# Interface mutations in a nanobody against a putative DNA binding protein

The target was a putative DNA binding protein from Enterobacterales, possibly one domain of it: MNPERLKSARKTAKLSQEKLGVMAGIDEATARSRVSQYEKGFHTPSFELVKKFAMILNVPECYFYIVDDVFAAAVLQMYYTHQVPFLQHPDYEKLKQAEKLVDQLQKLIVELTNNSLR

The starting binder was a 124-residue nanobody: QVQLVESGGGLVQAGGSLKVSCAASGRTFGIGLMAWFRQAPGKEREFVSGIFQDGDAVYADSVKGRFTISRDNTKNTVSLQMDSLKPEDTAVYYCAAFRAPNPGYSPNDPPVYWGQGTQVTVSS

The two are predicted to dock like this:
Amino acid sequence: MNPERLKSARKTAKLSQEKLGVMAGIDEATARSRVSQYEKGFHTPSFELVKKFAMILNVPECYFYIVDDVFAAAVLQMYYTHQVPFLQHPDYEKLKQAEKLVDQLQKLIVELTNNSLR
Amino acid sequence: QVQLVESGGGLVQAGGSLKVSCAASGRTFGIGLMAWFRQAPGKEREFVSGIFQDGDAVYADSVKGRFTISRDNTKNTVSLQMDSLKPEDTAVYYCAAFRAPNPGYSPNDPPVYWGQGTQVTVSS
Repeated sequence: MNPERLKSARKTAKLSQEKLGVMAGIDEATARSRVSQYEKGFHTPSFELVKKFAMILNVPECYFYIVDDVFAAAVLQMYYTHQVPFLQHPDYEKLKQAEKLVDQLQKLIVELTNNSLR
Repeated sequence: QVQLVESGGGLVQAGGSLKVSCAASGRTFGIGLMAWFRQAPGKEREFVSGIFQDGDAVYADSVKGRFTISRDNTKNTVSLQMDSLKPEDTAVYYCAAFRAPNPGYSPNDPPVYWGQGTQVTVSS
């Protein structure tokens, strides 16, 4: 499990380590320390516990296992918008469109940077 | 699309018992955790008890052994039996329903549904 995913999802839900642990069925006397250890990567929660964390924190279970931050954010966006990516076939026009969007974003960043140099 | 209505609150003497119930209506098929929270005046809302779809029940330490949560999936109700009540149990009790993680749901559905709350008052 990626510890930073658990920490990020918990903070977004505005839950303390203790509250999250208790809601997931961890004994209250150890809930804070056990969730802290999961968020530091010292221990790995069982998959049954991960399912409860996912439900409480409103993220898909797979989110906790994604290494790449950009891909993790894309998965969350798909989950919240209920959009399913279509991998229908190679599409040169969609690739070109994606390149244009990246180029547009890069130009906006330069524009904002140039405003700060004025 | 899920509505929660609490009932059964009231005034009870310390050491007494009270049962609060929560009826869920609407599109309830995706609810994975039903829970009770409570909020006393001037305090943060705190978790009391919850029950997962599989019947696993969880409790805050402050209520373990005194409170019992139960769920009737055919009636879409969750109940909290509160025994050995103490003045510190005085609060507004809120029912909450957490959706199971499922990408097939509408983006208009919130992840957590809340009831209006029911007052529980425990006199000394």

The site combined helices and loops. Framework residues Phe37 and Phe47 of the nanobody covered target Met23, its CDR2 loop met target Gly25, Lys52 and Met55, and its CDR3 loop reached target Ala54, Asn58, Tyr79 and His82. Numbering is sequential along each chain and follows no antibody scheme.

All structures and binding outcomes were computed rather than measured. Each candidate was compared with the parent sequence, the best design up to that point.

## 1. P111L

The predicted affinity of the P111L variant was lower than that of the parent sequence, which was retained. In CDR3, Pro111 had rested against target Asn58. With leucine, no reliable binding arrangement emerged, possibly because the loop depended on proline's rigidity.

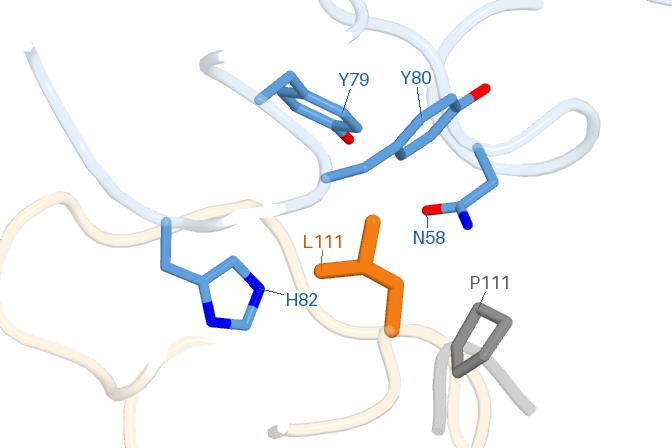
P111L near target Asn58 and Tyr79, with the old side chain in gray, the new one in orange and target residues in blue. The close-ups each come from a single predicted structure, whose polar contacts are dashed; a bond that most other predictions lack is treated as absent in the text.

## 2. G104R

Predicted binding under G104R was greatly improved, and this candidate became the parent sequence. Gly104 in CDR3 had made no consistent contact, whereas arginine lay against target Leu87 and His89. Nanobody Phe98 also gained contact with target Met55. No new salt bridge appeared, suggesting that arginine's reach mattered more than its charge.

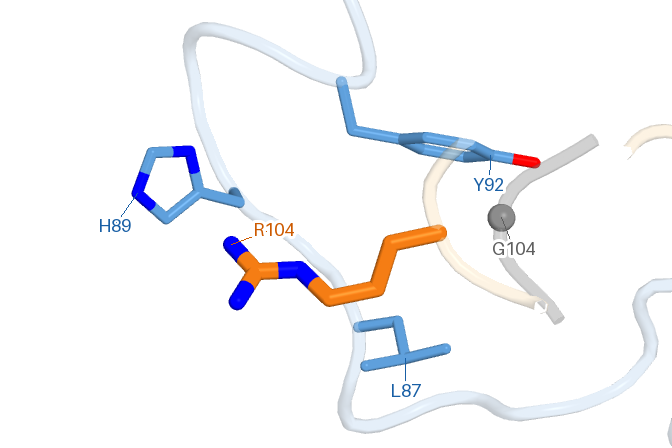
G104R near target Leu87 and His89, with the old binder laid onto the new pose.

## 3. Y105V

Upon Y105V, the modelled complex formed about as readily, and the mutation was not adopted. Tyr105 in CDR3 only grazed target Tyr92 in the parent sequence. Valine hydrogen-bonded to target His82 through its own backbone, an interaction that requires no aromatic ring.

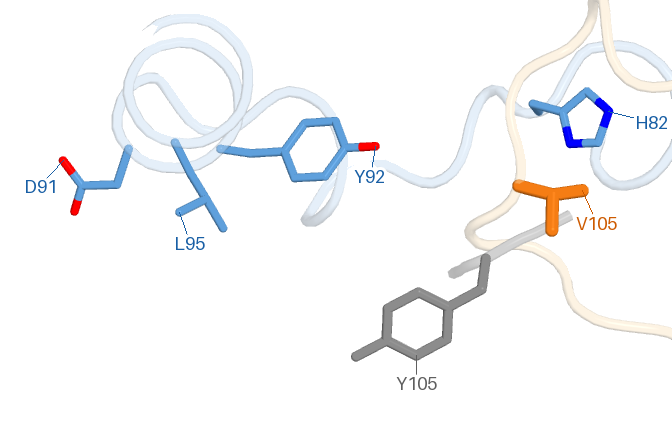
Y105V near target His82 and Tyr92.

## 4. P111T

The computed interaction of the P111T variant lost strength against the parent sequence, so proline stayed. Threonine kept the packing against target Asn58 and added a hydrogen bond to it. These contacts did not explain the loss, although a looser backbone would also fit the leucine result.

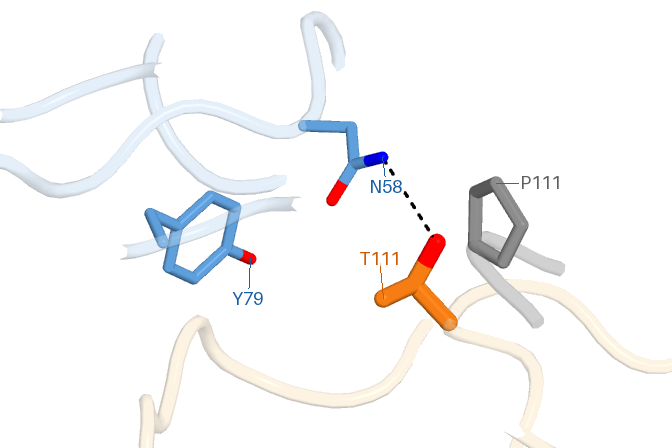
P111T near target Asn58 and Tyr79, with the old binder laid onto the new pose.

## 5. P101I

The P101I variant had a far lower predicted affinity and was discarded. Pro101 in CDR3 had nestled against target Ala54, Met55 and Val59, while isoleucine left the nanobody's placement uncertain. A compact, rigid ring may have suited this nonpolar patch better than a branched chain.

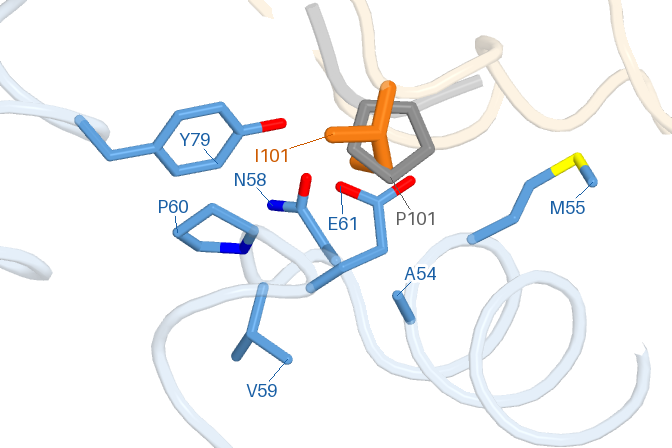
P101I near target Ala54, Met55 and Val59.

## 6. G32S

Modelled binding under G32S was severely impaired, and glycine was kept. Gly32 in CDR1 had just brushed target Met55, and the serine variant could not be docked with confidence. Even a small side chain may have crowded this position or restricted its backbone.

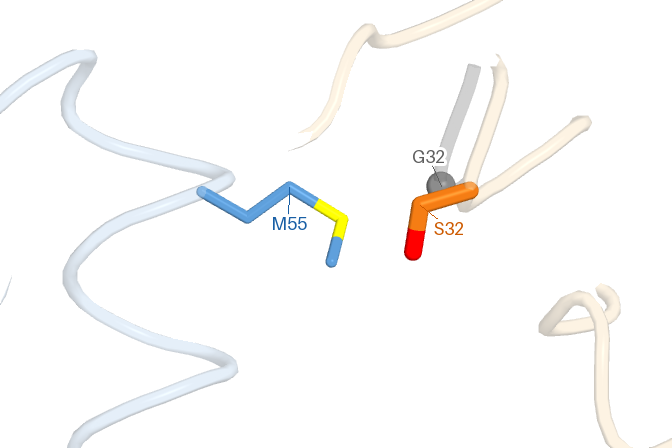
G32S near target Met55.

## 7. Y105F

With Y105F, the complex was predicted to form about as readily, leaving the parent sequence unchanged. Like valine, phenylalanine exchanged a glancing contact with target Tyr92 for a backbone hydrogen bond to target His82. The tyrosine hydroxyl appeared dispensable here.

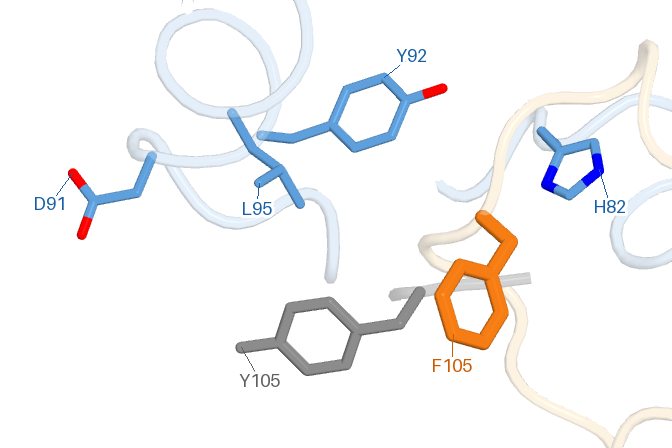
Y105F near target His82 and Tyr92.

## 8. V58F and P111Q

The candidate combining V58F and P111Q lost much of its predicted binding strength and was dropped. Val58 in CDR2 had touched target Gly25, and nanobody Pro111 had touched target Asn58, but no dependable complex remained. The bulky ring, the loss of proline, or both could have been responsible.

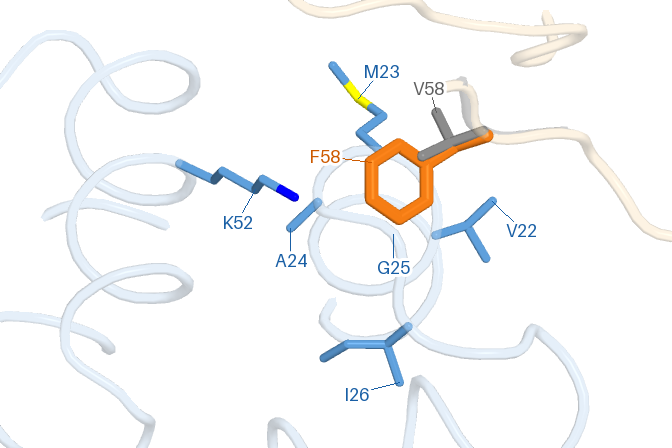
V58F near target Met23 and Gly25, with the variant laid onto the earlier design's pose.

## 9. V58T and S106W

With V58T and S106W, predicted affinity was higher, and both mutations were carried forward. Thr58, similar in size to valine, kept the contact with target Gly25. Ser106 in CDR3 had scarcely reached target His82, whereas tryptophan spread across target His89, Asp91 and Tyr92.

Nanobody Tyr105 gained packing against target His82 and a main-chain hydrogen bond with target His89, while nanobody Pro101 and Pro107 lost contact with target Val59 and His82, respectively. The broad indole ring offered a plausible explanation, but neither mutation was tested alone.

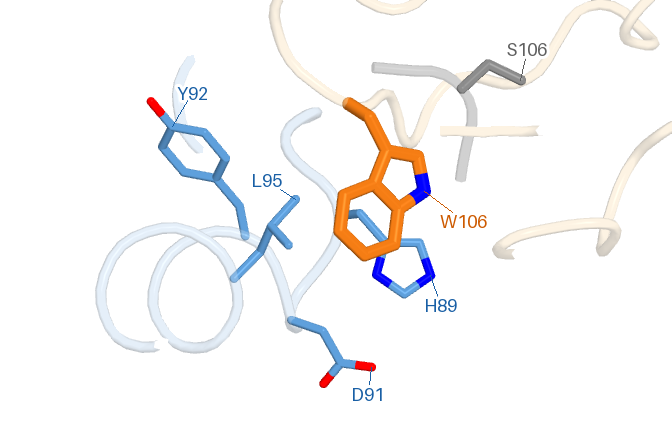
S106W near target His89, Asp91 and Tyr92, with the old binder laid onto the new pose.

## 10. P101I

Under P101I in this background, computed binding was greatly impaired, and proline remained. Isoleucine kept the contacts with target Ala54, Met55 and Glu61 and added target Pro60 and Tyr79, while nanobody Arg27 gained a salt bridge to target Glu99. However, nanobody Tyr105 lost its newly acquired contacts, and nanobody Phe52 parted from target Ala24. Accommodating isoleucine may have disturbed the surrounding interface.

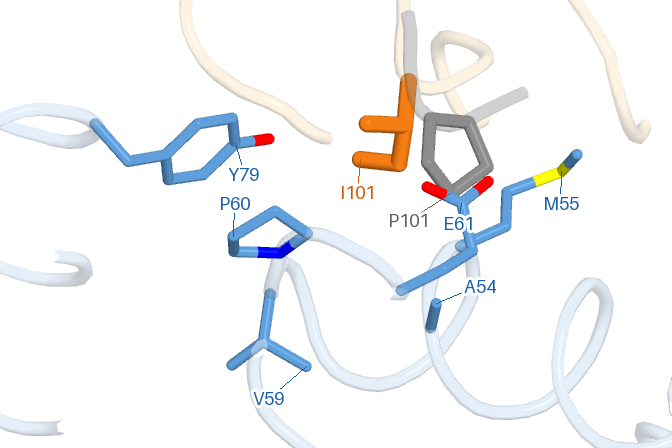
P101I near target Ala54, Met55, Pro60 and Glu61.

## 11. Y105F

Upon Y105F, the modelled complex formed about as readily, and tyrosine was retained. Tyr105 had packed against target His82, Leu87 and Gln88 and hydrogen-bonded to the target backbone. Phenylalanine lost those bonds and lay against target Tyr79 and His82. A new salt bridge between nanobody Arg27 and target Glu99 may have helped to compensate.

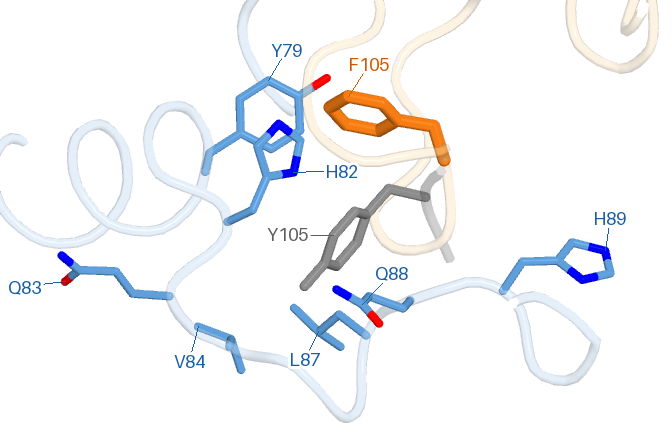
Y105F near target Tyr79, His82 and Leu87.

## 12. P101I and Y105V

The predicted interaction of the variant carrying P101I and Y105V lost strength, and neither mutation was kept. Ile101 again added contacts with target Pro60 and Tyr79, but Val105 replaced tyrosine's network with a backbone hydrogen bond to target His82. Nanobody Trp106 traded target His89 and Asp91 for target Lys96 and Glu99. Why the penalty was milder than for P101I alone remained unclear.

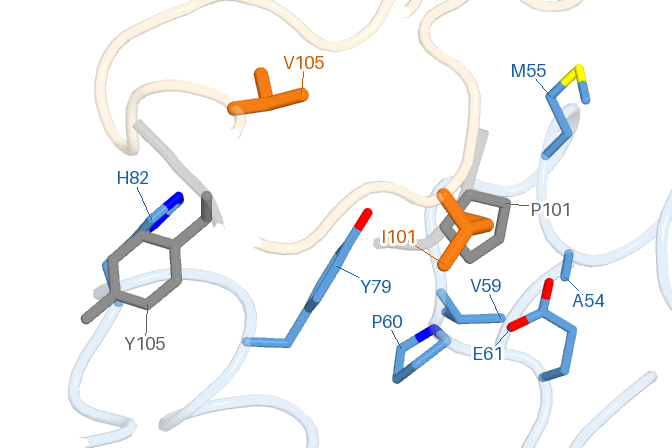
P101I and Y105V near target Met55, Tyr79 and His82.

## 13. Y105R and P111R

With Y105R and P111R, expected affinity was far lower, and the candidate was set aside. Arg105 lost tyrosine's packing and bonded to target His82 through its backbone, while Arg111 touched target Asn58 and also hydrogen-bonded to target His82. The nanobody shifted, and its Trp106 left target His89 and Asp91. Either long, charged side chain might have caused the displacement.

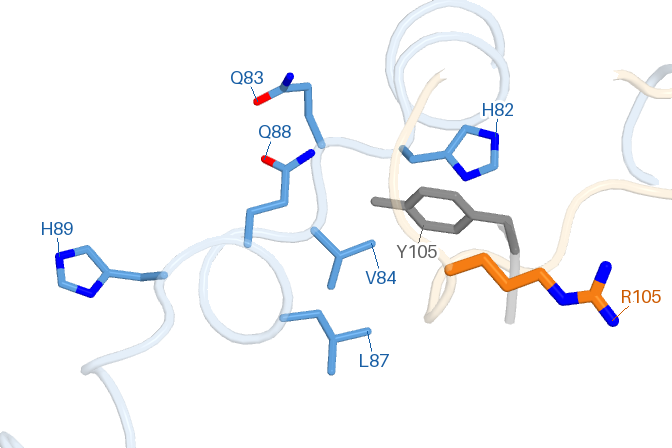
Y105R near target His82, Leu87 and His89.

## 14. F98A and P111Q

Predicted binding under F98A and P111Q was strongly impaired, so the parent sequence stood. Phe98 in CDR3 had covered target Met23 and Ile56, whereas alanine made no lasting contact. Gln111 packed against target Asn58 and hydrogen-bonded to it. Lost hydrophobic packing was a likely cost, but could not be separated from the loss of proline.

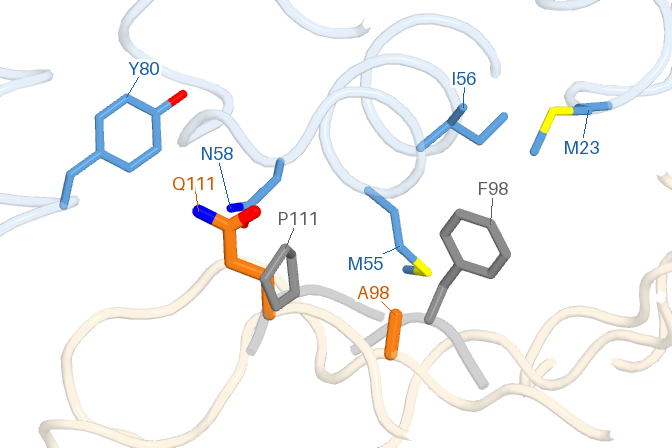
F98A and P111Q near target Met23, Ile56 and Asn58.

## 15. F52Y

Upon F52Y, the complex was predicted to form more readily, and this candidate became the parent sequence. The CDR2 ring gave up target Ala24 but stayed against target Lys52 and Met55, and the side chain now hydrogen-bonded to the backbone of target Met23. Nanobody Thr58 also gained contact with that methionine. The hydroxyl probably added a polar anchor at little cost to packing.

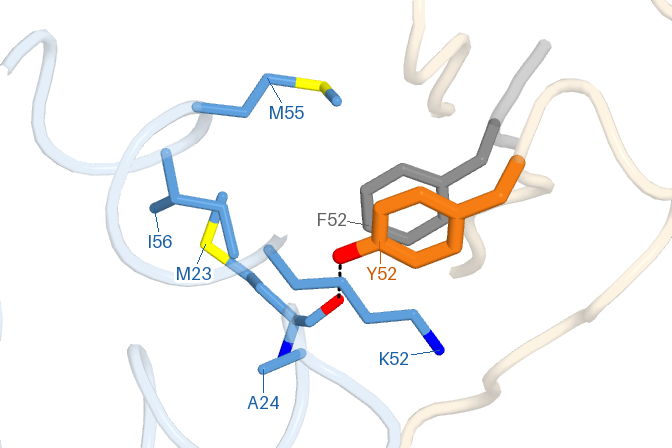
F52Y near target Met23, Lys52 and Met55.

## 16. P101I

With P101I alongside Tyr52, the modelled interaction weakened sharply, and the mutation was rejected. Isoleucine gained target Pro60 but lost target Met55 and Val59. The nanobody moved, and its Thr58, Trp106 and Pro107 each lost contacts, consistent with proline helping to position the wider interface.

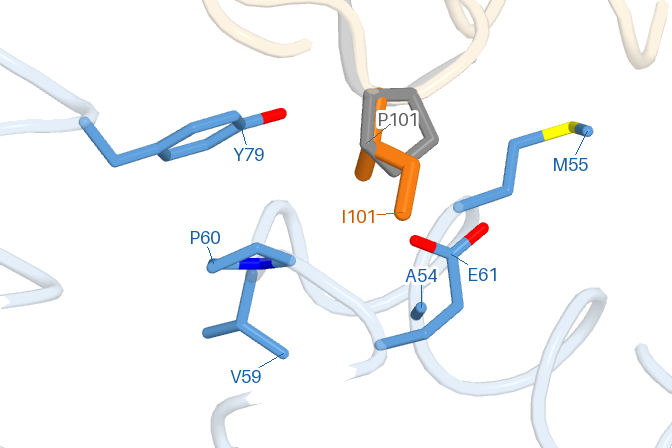
P101I near target Met55, Val59 and Pro60, with the old binder laid onto the new pose.

## 17. Y105V

The predicted affinity of the Y105V variant was far lower, and tyrosine stayed. Tyr105 had lain among target Tyr79, His82, Leu87, Gln88 and Tyr92, pairing its backbone with those of target Leu87 and His89. Valine yielded no trustworthy placement. Its earlier tolerance probably reflected how little the ring had then contributed.

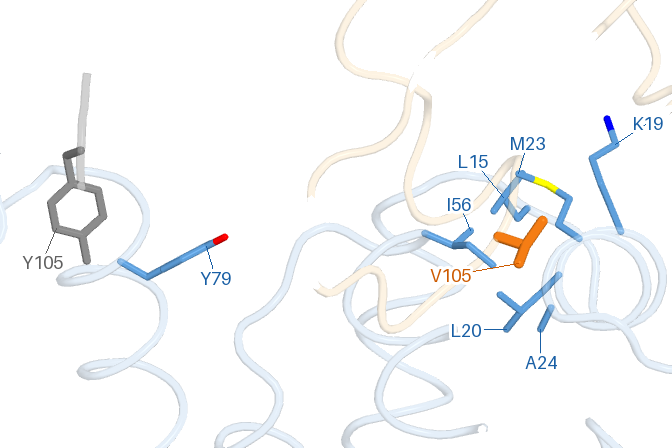
Y105V with target Lys19, Met23, Ile56 and Tyr79, the variant laid onto the earlier design's pose.

## The resulting design and the target's preferences

The best design carried F52Y, V58T, G104R and S106W: QVQLVESGGGLVQAGGSLKVSCAASGRTFGIGLMAWFRQAPGKEREFVSGIYQDGDATYADSVKGRFTISRDNTKNTVSLQMDSLKPEDTAVYYCAAFRAPNPRYWPNDPPVYWGQGTQVTVSS

It was predicted to bind far better than the starting nanobody, with moderate confidence in the modelled interface.

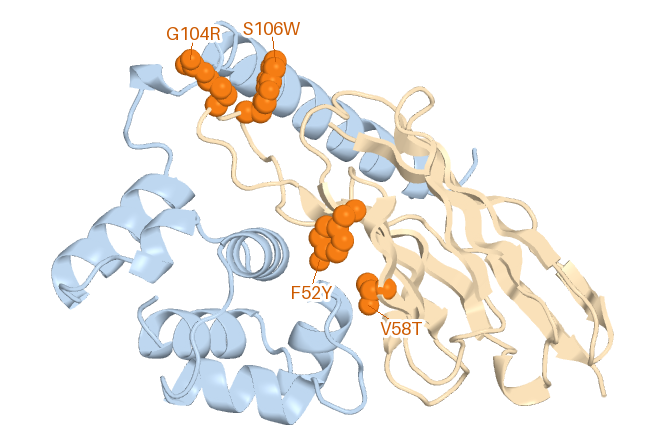
The final complex, with the target in pale blue, the binder in pale orange and the changed side chains as orange spheres.

The predictions favored aromatic cover of target Met23 and Met55, supplied by nanobody Phe37, Phe47, Tyr52 and Phe98. Nanobody Tyr52 and Thr58 added hydrogen bonds to the target backbone. Nanobody Asp56 and Lys64 formed salt bridges with target Lys52 and Asp27, although their importance was untested.

In CDR3, the predictions favored large side chains facing target Phe86 through Leu95. These were arginine at 104, which ultimately bonded to the backbone of target Phe86, an aromatic ring at 105, and probably tryptophan at 106, which was tested only with V58T. They argued against replacing nanobody Gly32, Pro101 or Pro111, or shrinking Tyr105 once it was well packed. Additional contacts never made up for the loss of either proline.